The target is a BTB domain-containing protein from Daphnia.

Target sequence: MKVSERIHIQDVQLEIFKDLLHYLYSGRISTPLTELLARPLFVAADKYHVDDLKDECVGFLLGSIRMDNAIDLMIWAHMNSVDNLKEAALTFVVVHGEEICLSKEWEELTKNHPDLCVLATRRIIGKMSSR

Starting minibinder sequence: EITLKDFLDALKEVGTEIQKEIKKGNNVFIKGILKNGDIKYLIILRVYKKKDGDDDYYDAKLALERYRIKDDDEDEEEKVFKKMMEKWLKDDDN

In silico complex, binder last:
Amino acid sequence: MKVSERIHIQDVQLEIFKDLLHYLYSGRISTPLTELLARPLFVAADKYHVDDLKDECVGFLLGSIRMDNAIDLMIWAHMNSVDNLKEAALTFVVVHGEEICLSKEWEELTKNHPDLCVLATRRIIGKMSSR
Amino acid sequence: EITLKDFLDALKEVGTEIQKEIKKGNNVFIKGILKNGDIKYLIILRVYKKKDGDDDYYDAKLALERYRIKDDDEDEEEKVFKKMMEKWLKDDDN
């Protein structure tokens, strides 16, 4: 097989794998984390059991929770079994529930992830009752 | 998709030693070792030819295993490499 042959590596892209390799070599992420990089880099770190890198990606995502991404991050964290990010995003949704429940993203949550919608609704109701 | 050269160059850039290239049937297995302090990473790439009609192309699987460097850990990494090759070859036979 020639080194010029094209290969398809399952489940990871080269640029993400390069960032993983640099982390293994240096103990630091060479490319500054962004919302676009942190998720795929987390997935690669999780696949290859690089726990310190997983934690750095989650730490970035925790600090990035906003009104415009909280539902999306909650869904992503649920699908990737990132419990602390899921709880942080859920808490953000509950705190801002009156505004978020009116959003387009909330409607899509109800349709596509009804179990998460039930969870969030119960917590919003529980918060309102405890006041 | 990437070339095999691009992948090997990425490994070499961070100081990975490419130790073996082993052909078994339609498969090529590549063993790489990356050391950083007292940690050693075993990197295994399995490349195998697929056909899609008249076109040939290559699919690949990648594994990475982490070890702490000890006096006798060379035997452990080699055992894991051989076990992974056997596992991936058996997966194709079924």

Every structure and binding outcome described here is a computational prediction, not a measurement.

## Mutant 1: L8→E

L8→E is likely beneficial for binding, relative to the starting design. In the binder's first helix, leucine and glutamate alike only graze target V3, so direct contact does not explain the gain. Elsewhere, binder E21 now rests against target M1 and hydrogen-bonds to its backbone, which suggests an indirect effect. The substitution is carried forward.

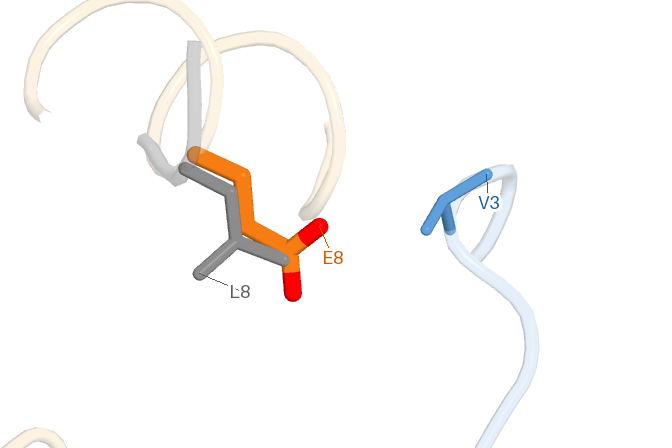
L8→E beside target V3, with the old side chain gray, the new one orange and the target's residues blue. Only one of the repeated predictions is pictured each time, with dashes for its possible hydrogen bonds; some don't hold up in repeat predictions, and the text doesn't count them.

## Mutant 2: D59→I

With D59→I, predicted binding falls sharply below that of the best design so far. The aspartate, on the binder's fourth strand, hydrogen-bonds to target H8 and Q10. Isoleucine has no polar side-chain group and makes no lasting contact. The binder shifts, and its I2 loses backbone pairing with target I7.

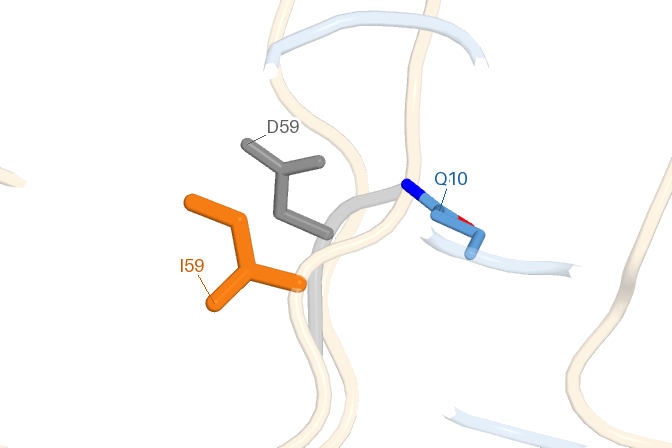
D59→I near target Q10, with the old binder overlaid on the new pose.

## Mutant 3: E8→T

If E8→T is engineered into the binder, the target is expected to find it a looser partner. Threonine gives up the faint touch on target V3, and binder E21 lets go of target M1. That link appears with glutamate but with neither leucine nor threonine, so it may be how position 8 matters.

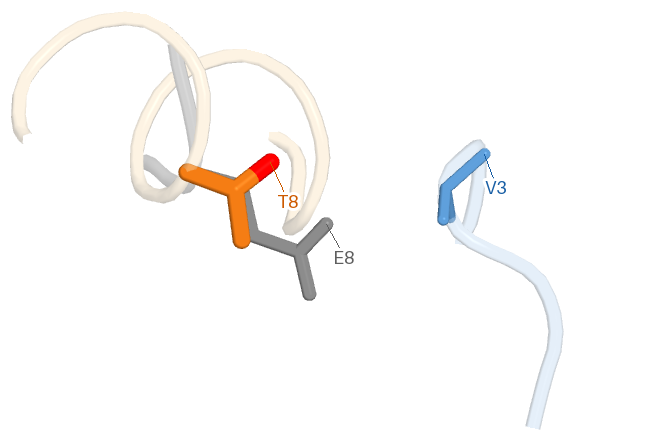
E8→T beside target V3.

## Mutant 4: N36→D

N36→D underperforms the best design so far in the prediction. From the binder's second strand, asparagine hydrogen-bonds to the backbone of target L24 and Y25, whereas aspartate only brushes them. Backbone carbonyls at the end of a helix need a donor, which an amide supplies and a carboxylate does not, and this probably accounts for the loss.

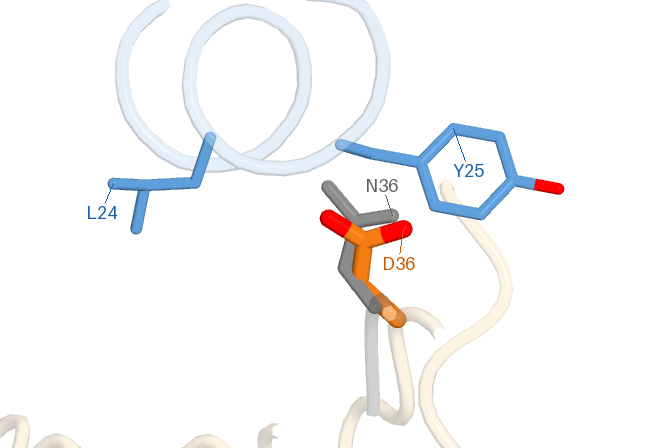
N36→D with target L24 and Y25.

## Mutant 5: L62→S

L62→S is likely very detrimental to binding. The leucine, on the fourth strand, lies against target I9 and F17 and makes backbone hydrogen bonds with target D11 and Y48. Serine retains only a hydrogen bond to Y48, and binder L4 also loses its backbone pairing with target V3. A small polar side chain apparently cannot cover this hydrophobic patch.

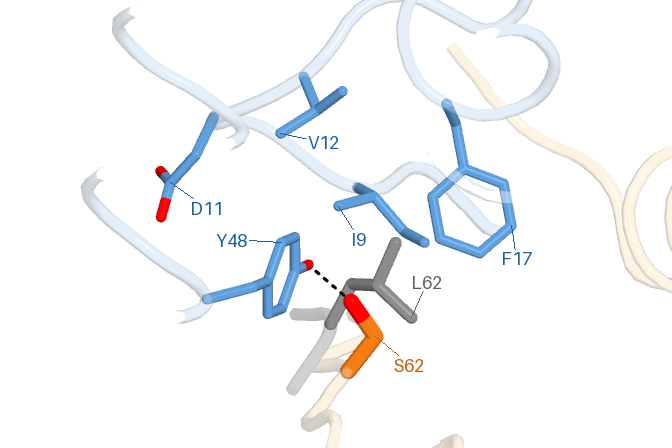
L62→S among target I9, D11, V12, F17 and Y48.

## Mutant 6: L34→F

With L34→F, predicted binding goes up. From the second strand, leucine scarcely reaches target L21, L24 and Y25, while phenylalanine settles against them. The larger ring plausibly fills space left open over this nonpolar helical surface. The gain comes even though binder D59 loses its hydrogen bonds to target H8 and Q10. The substitution joins L8→E in the best design so far.

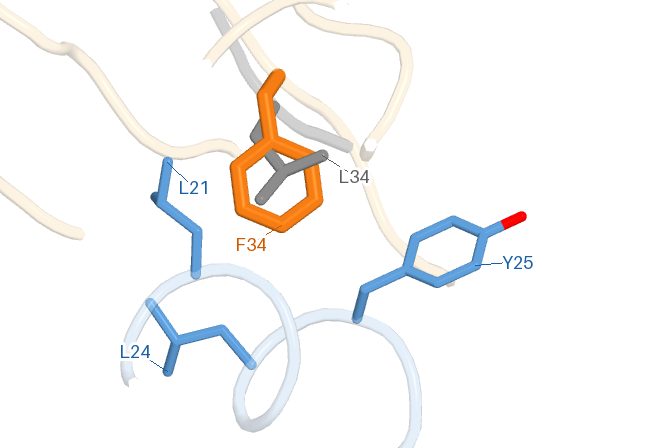
L34→F against target L21, L24 and Y25.

## Mutant 7: R66→F

Given R66→F, the binder is expected to be a much looser partner. Arginine, on the fourth strand, has only a glancing contact with target H49, and phenylalanine finds no stable contact. The binder moves, separating its I2 from target I7. The loss of so faint a contact does not readily explain so large an effect.

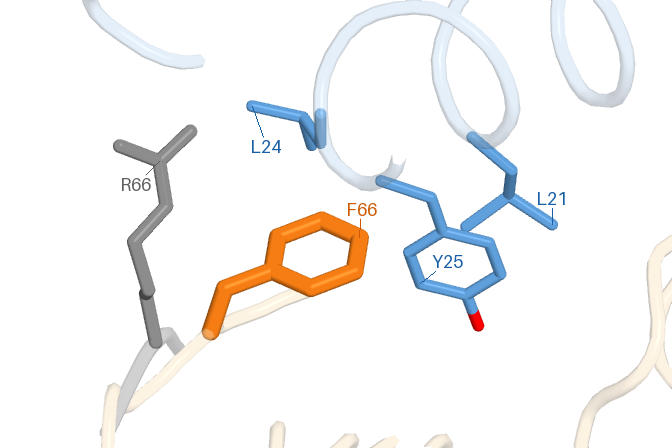
R66→F with target L21, L24 and Y25, the old binder overlaid on the new pose.

## Mutant 8: D59→L

D59→L stands far below the best design so far in predicted binding. The aspartate now only skims target H8 and Q10, and leucine skims target Q10 and Q13. The pose slips, again breaking the pairing of binder I2 with target I7. Since L34→F does well without the hydrogen bonds of D59, the likelier problem with both isoleucine and leucine is a bulky hydrophobic group beside a polar stretch of target.

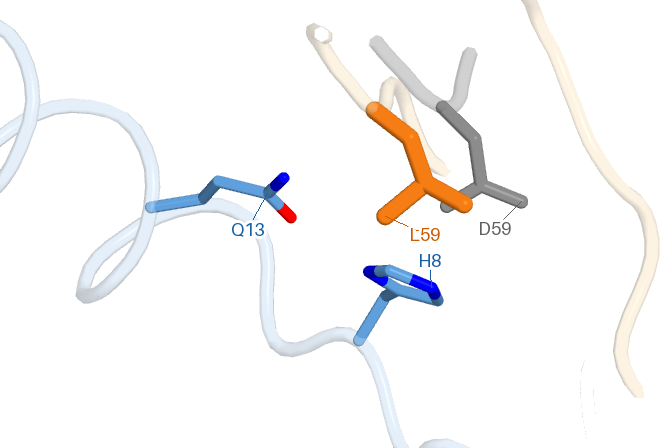
D59→L with target H8 and Q13, the old binder overlaid on the new pose.

## Mutant 9: K61→N

K61→N is likely neutral for binding. On the fourth strand, lysine lightly touches target Q10 and D11, and asparagine forms a hydrogen bond to Q10. Binder I43 gains contact with target F17 and L21, but binder F34 loses contact with target Y25, so gains and losses may cancel. K61 stays.

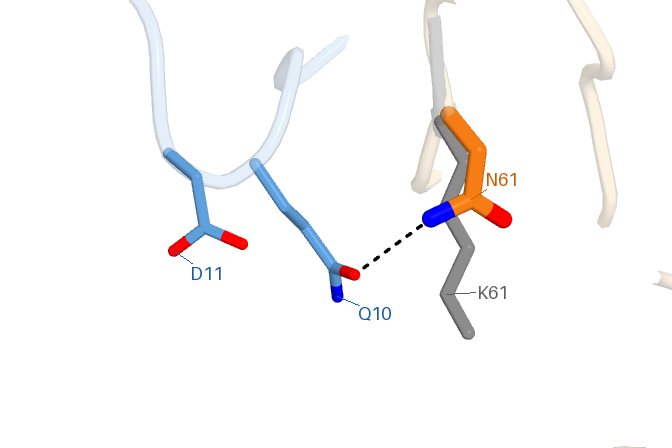
K61→N beside target Q10 and D11.

## Mutant 10: E13→Y

With E13→Y, predicted binding drops steeply. The glutamate, in the first helix, forms a salt bridge with target K18 and a hydrogen bond to target H22. The mutant cannot be placed reliably on the target, so its contacts are unknown. Losing the negative charge beside K18 is a plausible cause, as is the added bulk.

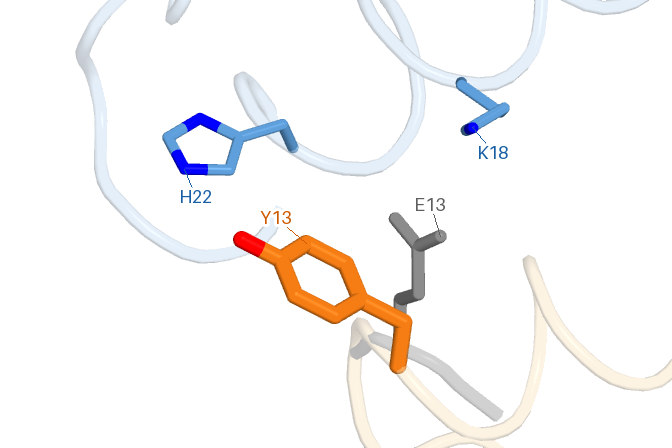
E13→Y with target K18 and H22.

## Mutant 11: A60→L

If A60→L is introduced, the target is expected to hold the binder far more loosely. This fourth-strand alanine pairs through its backbone with target H8 and Q10 and tucks against target I9. With leucine, the binder is displaced and these contacts give way to slight ones with target Q13 and F17. There seems to be too little room for the larger side chain when the backbones are paired.

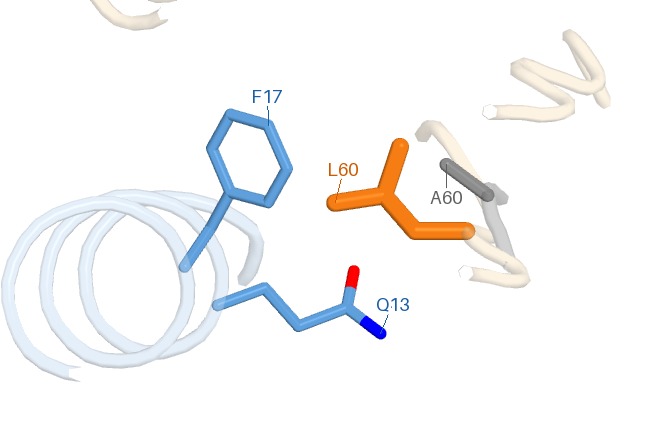
A60→L with target Q13 and F17, the old binder overlaid on the new pose.

## Mutant 12: A63→L

A63→L greatly underperforms the best design so far in the model. Alanine, also on the fourth strand, just reaches target Y48, and leucine makes no persistent contact. The binder shifts and its I2 unpairs from target I7. Extra bulk may disturb how the strand sits, but the local contacts do not establish a cause.

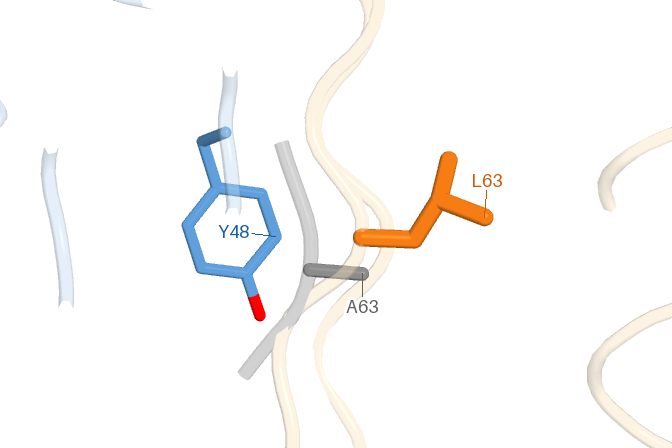
A63→L near target Y48, with the old binder overlaid on the new pose.

## Mutant 13: I2→R

I2→R is likely to harm binding severely. In the binder's N-terminal loop, isoleucine pairs with the backbone of target I7 and nestles among target I7, I9 and L14. Arginine keeps none of this, and as the pose changes, binder L4 leaves target M1. A long, charged side chain is presumably a poor match for this greasy cluster.

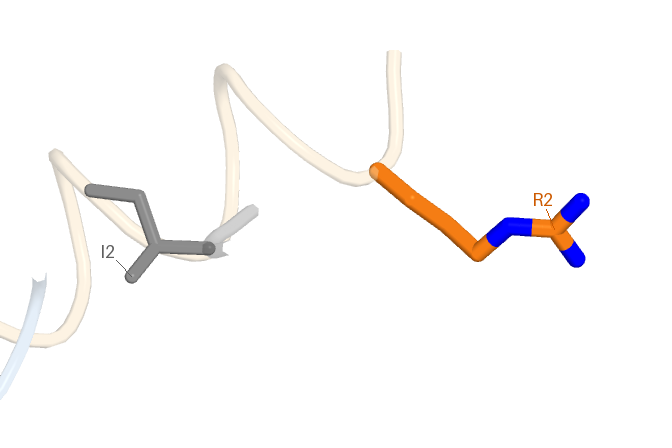
I2→R, with the old binder overlaid on the new pose and no target residue near enough to draw.

## Mutant 14: L64→F

With L64→F, predicted binding goes down a long way. The fourth-strand leucine rests on target Y48, and phenylalanine reaches target F17 and L24 as well. Yet binder E13 loses its hydrogen bond to target H22, and binder E21 loses hold of target M1. The ring may fit only at the expense of interactions elsewhere.

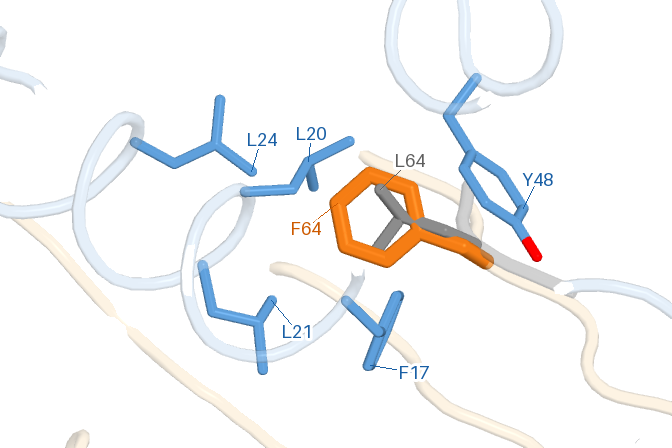
L64→F among target F17, L20, L21, L24 and Y48.

## Mutant 15: L64→V

With L64→V built in, the binder is expected to be a far weaker partner. It adopts a different pose, in which valine is away from target Y48 and only grazes target E5, R6, I7 and L24. As both a larger and a smaller hydrophobic residue fare badly, this site appears to select for leucine's size and shape.

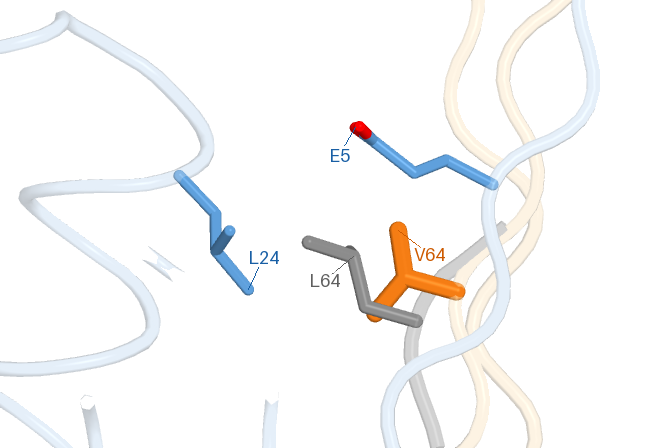
L64→V with target E5 and L24, the old binder overlaid on the new pose.

## Mutant 16: R66→Y

R66→Y roughly matches the best design so far in predicted binding. Where arginine only brushes target H49, tyrosine hydrogen-bonds to its backbone, and binder I43 gains contact with target F17 and L21. Tyrosine differs from phenylalanine by a hydroxyl, so the position seems to accept a ring provided it carries a polar tip. R66 stays.

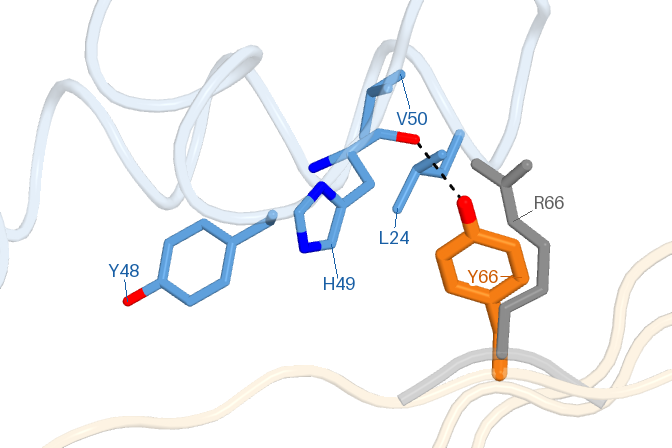
R66→Y with target L24, Y48, H49 and V50.

## The resulting design

The best design overall is mutant 6, carrying L8→E/L34→F. It is predicted to bind far better than the starting design, and its interface is modelled with confidence.

Final sequence: EITLKDFEDALKEVGTEIQKEIKKGNNVFIKGIFKNGDIKYLIILRVYKKKDGDDDYYDAKLALERYRIKDDDEDEEEKVFKKMMEKWLKDDDN

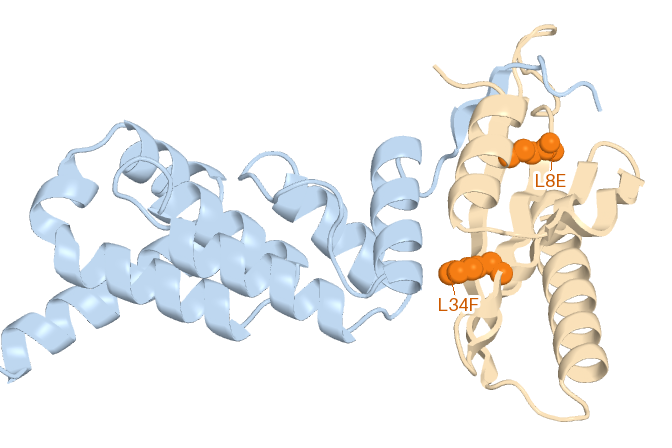
The whole final complex, with the target pale blue, the binder pale orange and the side chains that differ from the start as orange spheres.

## What this target wants

The predictions favor a binder that pairs backbone to backbone with the target's N-terminal segment, from V3 to Q10, using binder I2, L4, K5, Y58 and A60. Alanine at binder position 60 appears to let the chains lie close, and glutamate at position 8 seems to help indirectly, through binder E21 and target M1.

They also favor well-fitted hydrophobic side chains: binder I2 against target I7, I9 and L14, binder L62 against target I9 and F17, binder L64 on target Y48, and binder F34 across target L21, L24 and Y25. Among polar positions, they favor an acid at binder 13, facing target K18 and H22, and a hydrogen-bond donor at binder 36 for the backbone of target L24 and Y25.

The changes they disfavor are a charged or small polar residue at binder 2 or 62, bulky hydrophobics at 59, 60 or 63, resizing L64, and a wholly nonpolar ring at 66. Binder positions 61 and 66 tolerate the polar alternatives tried, but a new hydrogen bond at either brings no predicted gain.